User: A lysine on one of the target's strands sits between a helix and a loop of the starting binder. The target is a bacterial putative Se/S carrier protein-like domain-containing protein, and the design is an 89-residue minibinder.

Target sequence: MEKRVCFAVFGSTNSVLKAEKVFKKNNIPFKLMPTPKQLAPYCDISITFSESRIKDVKDMLNNANIRVKGYYIKNGEEYVEV

Starting binder: SEEEEEDDDDDLADADDDDDDEDDDNPLTQIRKKAKLAKKMKKDLKEYKRTGKTSVPEIPYDDDMVRMMKSFIRMMKRLVRAAKAAEAQ

Predicted structure:
């Protein structure tokens, strides 16, 4: 099975910056990626991580009190909310 | 060969303001914060182009993701440039 990339979409740039620090602190691999225009207004940025980490990331960001607008798996050019 | 014009613009350099300043309703502040993230993304993309790999193997980029990064970086340069011009008036 192919690994898919998951996007965590945030409501503010401040949340992205905070989340970046939390990912680093917890040693969860991640990359910054622009938010697909399908998911948010242009000029937004998101954090990507492997779909295998969805549970850990949701727990981590919730424990850090960081609001996430949604989590989406990239499937080609389509995005599926998870 | 074409160049990749190393981005000599300082438009993204203004995004290195790392203070926890929180004039969050200020549109210019929000542009600067996004530009800081675009600067990090630009470094990531340069390394990806040089090596063919992301620094995080479990997060591969496909062509669509690379196009999104290029477009975002270009747009952020334009937005920063416009914001600077507006402040100068």
């Amino acid at each position: 099975m192919e690994k898919r990339v998951c996007f965590a979409v945030f409501g503010s740039t401040n949340s992205v910056l905070k989340a970046e620090k939390v990912f680093k602190k917890n040693n969860i691999p991640f990359k910054l990626m622009p938010t697909p225009k399908q998911l948010a207004p242009y000029c937004d940025i998101s954090i990507t991580f492997s779909e295998s980490r969805i549970k850990d990331v949701k727990d981590m960001l919730n424990n850090a009190n960081i609001r996430v607008k949604g989590y989406y798996i990239k499937n080609g050019e389509e995005y599926v909310e998870v | 060969s074409e160049e990749e014009e190393e981005d000599d613009d300082d438009d993204l350099a203004d995004a290195d303001d790392d203070d926890d300043d929180e004039d969050d309703d200020n549109p210019l502040t929000q542009i600067r914060k996004k530009a800081k993230l675009a600067k990090k993304m630009k470094k990531d993309l340069k390394e990806y182009k040089r090596t063919g790999k992301t620094s995080v193997p479990e997060i591969p980029y496909d062509d669509d993701m690379v196009r999104m990064m290029k477009s975002f970086i270009r747009m952020m340069k334009r937005l920063v440039r416009a914001a600077k011009a507006a402040e100068a008036q």

How does the binder meet that lysine?

Expert: It is target K31, which forms a salt bridge with binder D44 and a hydrogen bond with binder S55. Nearby, the binder's two helices cover nonpolar target residues L32, M33, P34 and I45. Every structure and effect here is computed, and none comes from a binding measurement. Each mutant is built on, and compared with, the best binder so far, the incumbent.

User: What does D9G/D44E do?

Expert: It is predicted to leave stability about the same, so the starting design stays. Binder position 9, in a loop, has no lasting target contact either way. In helix 1, E44 keeps the salt bridge to target K31 and also rests against it, suggesting that either acid can serve.

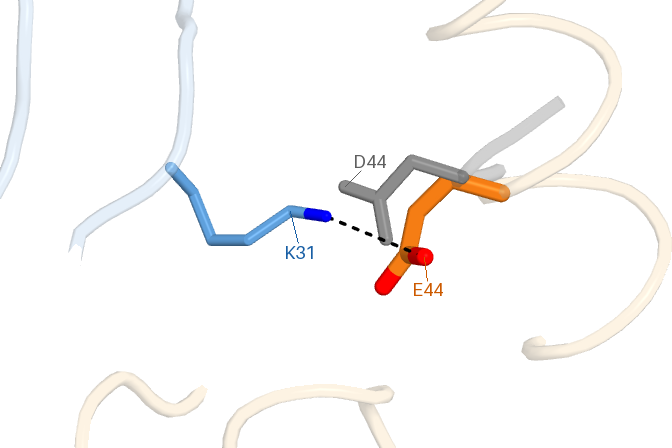
D44E beside target K31, with the old side chain gray, the new one orange and target residues blue. These views use one predicted model apiece and draw its polar contacts as dashes; the text goes by what most predictions agree on, which may be fewer bonds.

User: And D7E/D24G, both in the opening loop?

Expert: This mutant is computed to be neutral and is not kept. Binder position 7 stays off the target, while G24 gives up the aspartate's hydrogen bond to target N14. That bond appears to be worth little.

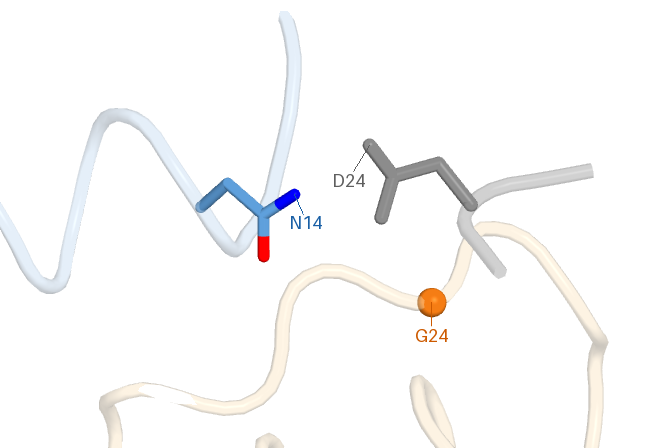
D24G with target N14.

User: What about D24M/L37F?

Expert: Again the predicted stability hardly moves, and the incumbent stands. Binder M24 also drops the bond to target N14. In helix 1, F37 keeps leucine's contacts with target L17, L32 and I45 but loses V16. This nonpolar patch seems to accept a ring without rewarding it.

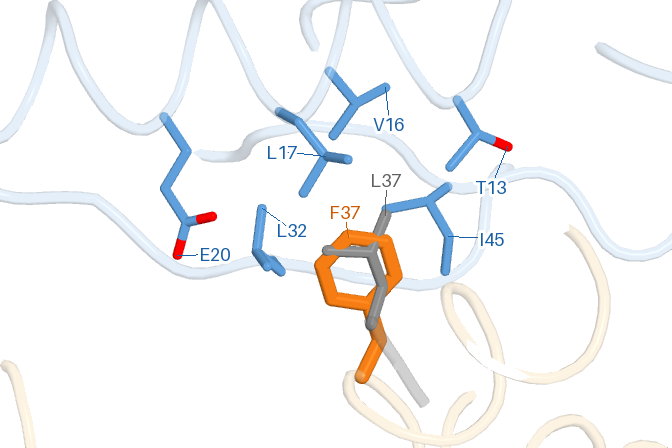
L37F among target V16, L17, L32 and I45.

User: How does K33G/I59K fare?

Expert: It is predicted to destabilize the complex. The binder's loop residue I59 lies against target V5, F30, K31 and F49, whereas lysine only grazes target K3, and neighboring loop contacts go too. A charge probably suits that greasy surface poorly. However, binder G33 also loses a hydrogen bond to target N14 and may weaken helix 1, so either mutation could be responsible.

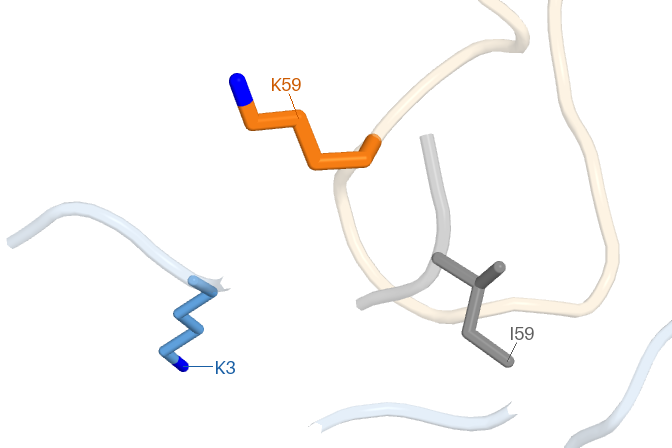
I59K near target K3, with the old binder overlaid on the new pose.

User: And K40Y/M68D, one in each helix?

Expert: The computed effect is roughly nil, so neither is adopted. Binder Y40 abandons lysine's salt bridge to target E20 and its packing on L32, but also escapes the like charge of target K24, which may compensate. Binder D68 still touches target P34, though no longer P36.

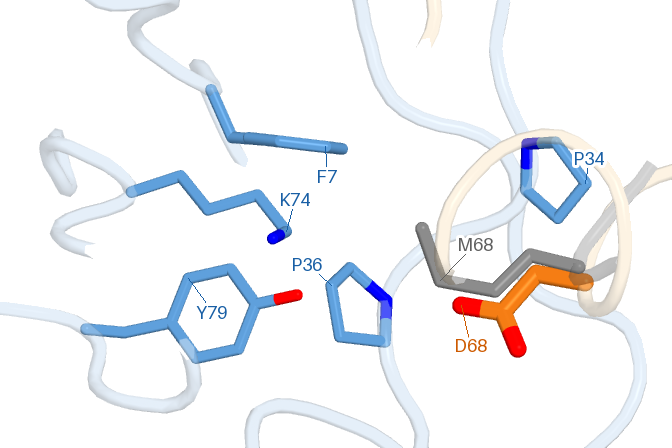
M68D near target P34 and P36.

User: What happens with T29A/V56T?

Expert: This pair is predicted to stabilize the complex and becomes the incumbent. Binder position 29 makes no steady contact, and T56 lies against target P29 and K31 just as valine does. Elsewhere, binder K34 gains target I45, while several contacts with target C43 disappear. None of this clearly explains the gain. Alanine may favor helix 1, and threonine may suit a partly exposed loop.

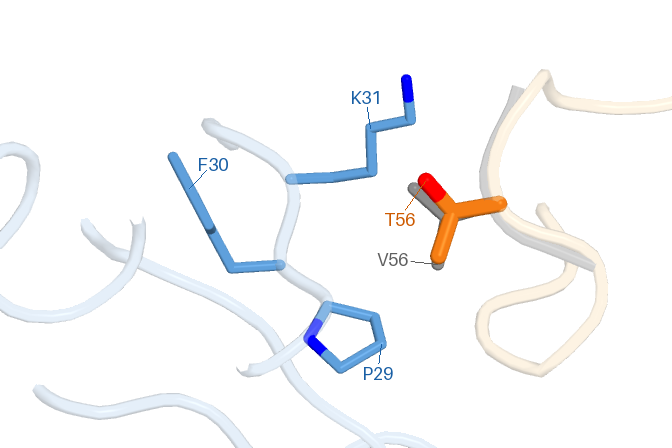
V56T beside target P29 and K31.

User: What does M41Y/F72L do to that design?

Expert: It is computed to be strongly unfavorable. In helix 1, binder M41 spans target L32, M33, P34 and I45. Tyrosine hydrogen-bonds to the L32 backbone and touches K31, but leaves the other three. In helix 2, the smaller L72 keeps target P34 and I45 while trading D44 for L32. Binder K34 also loses its salt bridge to target D44. The new hydrogen bonds, including some from the loop, apparently cannot repay the disturbed packing.

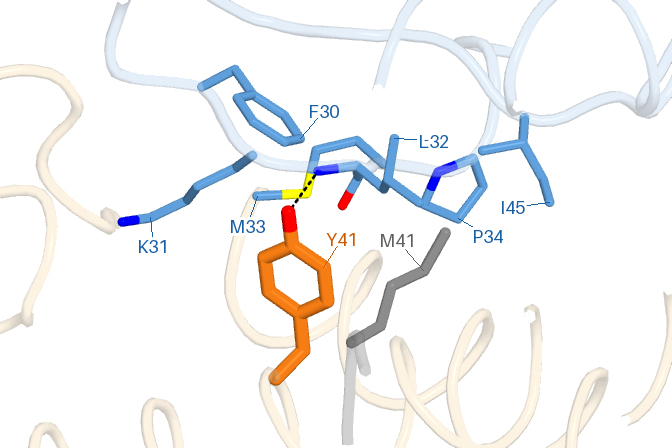
M41Y with target K31, L32, M33, P34 and I45.

User: And K34V/F72M?

Expert: The mutant is predicted to destabilize the complex severely. Valine cannot replace binder K34's salt bridge to target D44, and it loses I45 and only brushes T13. Binder M72 still covers target P34 and I45, shifting from D44 to C43. The missing charge pair is a plausible cause, though the missing ring may matter too.

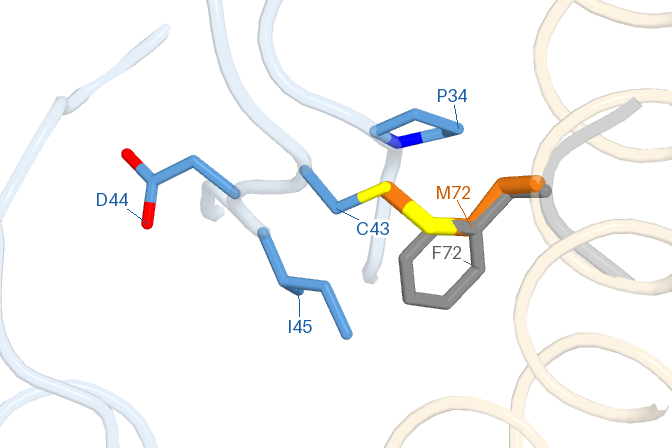
F72M among target P34, C43, D44 and I45.

User: How about Q30R/E58K?

Expert: The pair is computed to be unfavorable. In the binder's loop, E58 forms a salt bridge with target R53. Lysine reverses that charge, loses the bridge and barely reaches target P29 and S50, which likely accounts for some of the cost. Binder R30 also loses glutamine's faint contact with target T13 and N14.

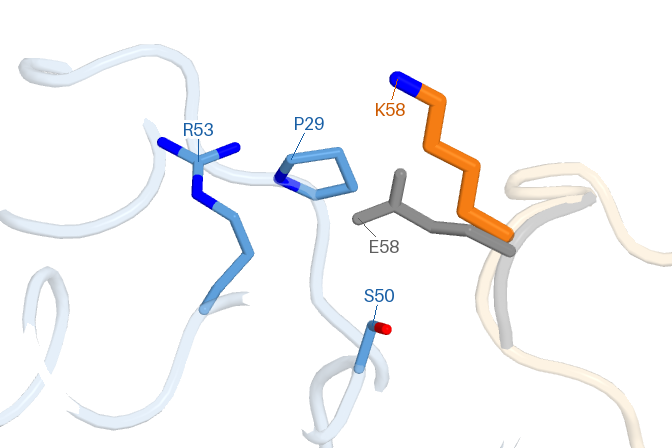
E58K with target P29, S50 and R53.

User: What comes of D17E/M69I?

Expert: It is computed to be favorable and takes over as the incumbent, with T29A/V56T retained. Binder position 17 stays clear of the target, and I69 in helix 2 covers target M33 and P34 as methionine does. The visible change is around target K31, which now hydrogen-bonds to binder T54, T56 and the I59 backbone instead of S55. That network may underlie the gain, but neither mutation can be credited alone.

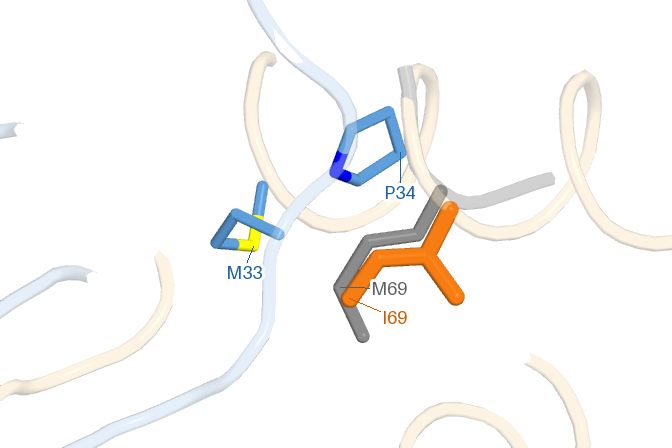
M69I against target M33 and P34.

User: And A15V/Q30M?

Expert: This is predicted to destabilize the complex. Binder position 15 has no steady contact with either side chain, and M30 settles against target T13, which glutamine only skims. The contacts do not explain the loss.

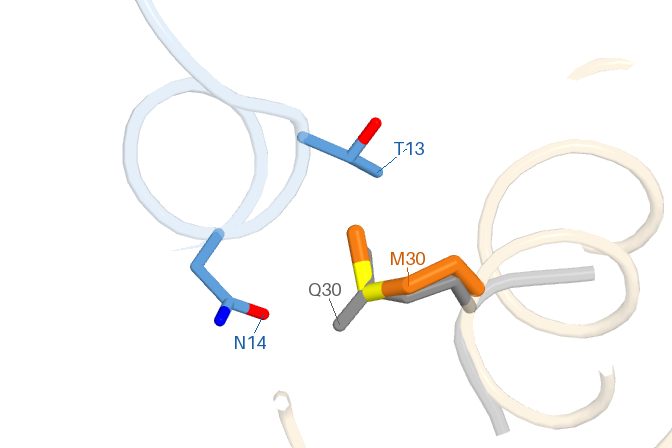
Q30M near target T13 and N14.

User: What about K34E/Y61I?

Expert: The computed effect is highly unfavorable. Binder E34 gains a hydrogen bond to target T13, but faces target D44 with a like charge in place of a salt bridge. Together with the valine mutant, this suggests that the position needs a positive charge. Binder I61 still touches target K31, although the hydrogen bonds from binder T56 and I59 to that lysine vanish.

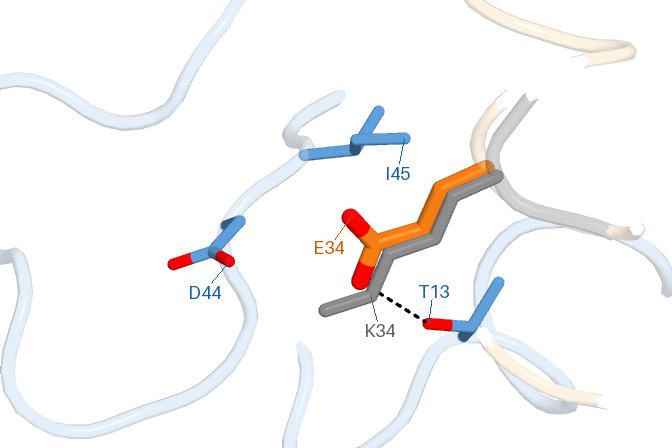
K34E with target T13, D44 and I45.

User: How does K40N/T56G compare?

Expert: It is predicted to destabilize the complex greatly. Binder N40 no longer reaches the target. G56 makes a backbone hydrogen bond with target F30, but loses threonine's packing on P29 and bond to K31. The salt bridges from binder K34 and D44 also break. Since losing K40's contacts is tolerated in the tyrosine mutant, a floppier loop is a reasonable suspect, though unproven.

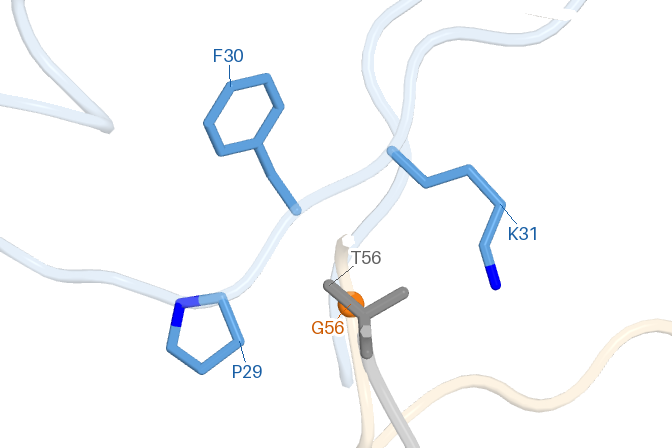
T56G beside target P29, F30 and K31.

User: And K33R/K40M, both in helix 1?

Expert: Together they are computed to be unfavorable. Binder R33 keeps target L17 and adds T13, but loses the hydrogen bond to N14. M40 preserves packing on target E20 and L32 without the salt bridge. Binder K34 also loses its bridge to target D44, so the cost may be spread along the helix.

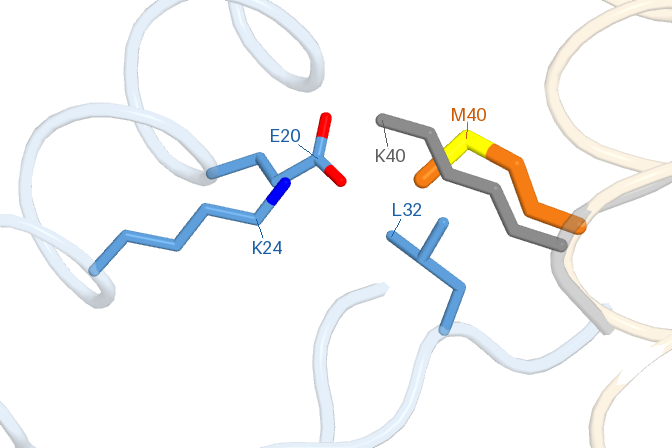
K40M near target E20, K24 and L32.

User: What does M68W/F72V do in helix 2?

Expert: It is predicted to destabilize the complex. Binder W68 adds target F7 and T35 to methionine's contacts, but V72 keeps only P34, losing target D44 and I45. Binder K34 loses both of those residues as well. Extra bulk one turn away seems not to replace the phenylalanine.

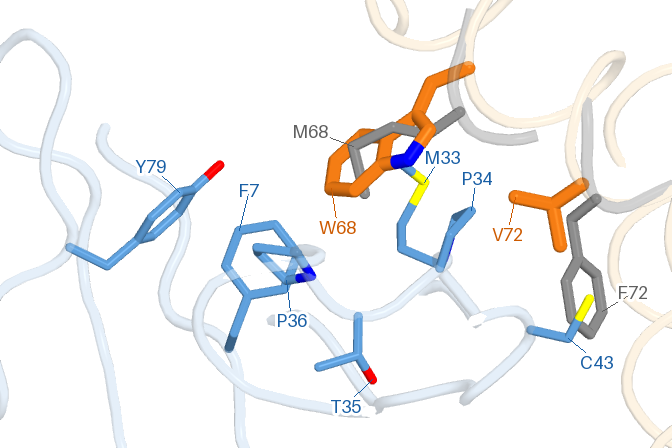
M68W/F72V with target F7, M33, P34, T35 and P36.

User: And T56E/M65Y?

Expert: The mutant is computed to be unfavorable. Binder E56 gains a salt bridge with target R53 but gives up its hydrogen bond to K31. In helix 2, Y65 keeps target M33 and swaps K31 for F7 and K74. The bridge from binder D44 to target K31 also goes. Despite new backbone bonds to that lysine, the rearrangement appears to cost more than it adds.

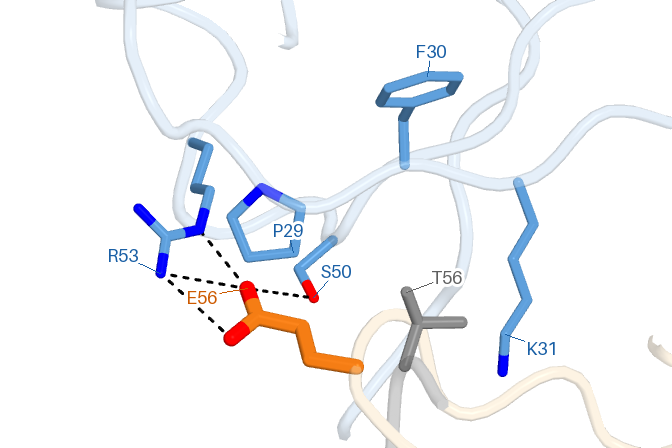
T56E with target P29, K31, S50 and R53.

User: What about K40L/E58K?

Expert: It is predicted to destabilize the complex. Binder L40 only grazes target E20 and L32, and K58 keeps P29 but loses S50 and R53. Both positions forfeit their salt bridges, as does binder K34. E58K is unfavorable alongside two different partners, which supports an acid there.

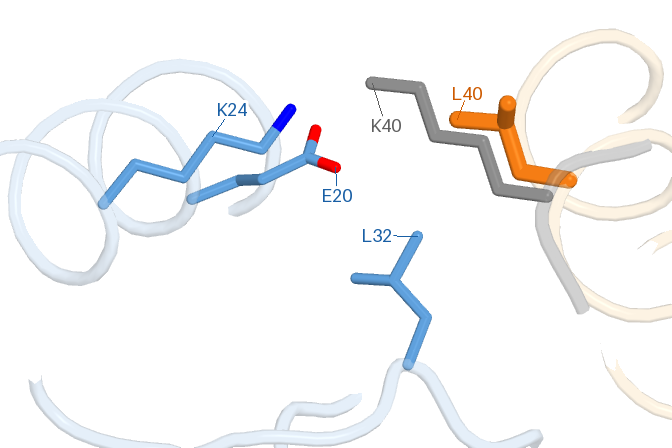
K40L near target E20, K24 and L32.

User: Which design stands best overall?

Expert: The one carrying D17E/T29A/V56T/M69I. It is computed to be far more favorable than the start, and its interface is predicted with confidence.

Final binder: SEEEEEDDDDDLADADEDDDDEDDDNPLAQIRKKAKLAKKMKKDLKEYKRTGKTSTPEIPYDDDMVRMIKSFIRMMKRLVRAAKAAEAQ

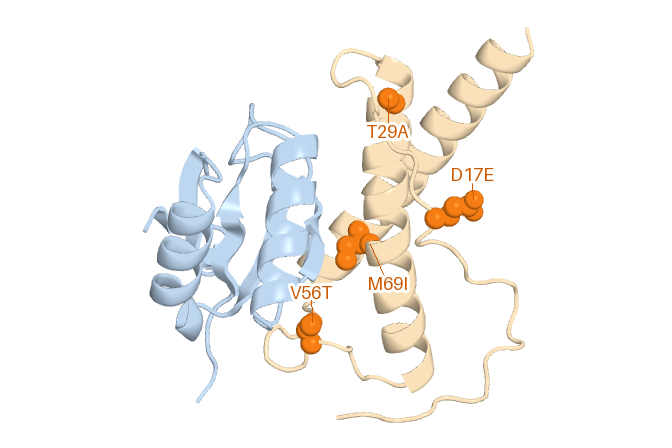
The whole final complex, with the target pale blue, the binder pale orange and side chains that differ from the start as orange spheres.

User: So what does this target want from a binder?

Expert: The predictions favor a nonpolar center ringed by matched charges, although the paired mutations make each assignment an inference. Binder L37, M41, I69 and F72 cover the target patch of L17, L32, M33, P34 and I45, while binder I59 covers target V5, F30 and F49. Methionine at 41 and phenylalanine at 72 look worth keeping, as every mutant replacing them is unfavorable.

Around that center, the predictions favor lysine at binder 34 facing target D44, and glutamate at binder 58 facing target R53. Target K31 is best served by an acid at binder 44 and hydrogen bonds from the loop, with threonine at 56. Binder K33 and K40 are less certain: replacing K33 is unfavorable in both mutants tried, and K40 can be lost in one. Binder positions 24, 37 and 68 tolerate some change.

The predictions argue against reversing the charge at binder 34 or 58, putting a charge at 59, shrinking 72, or placing glycine at 56. They also give little reward for a new contact that displaces established packing or salt bridges.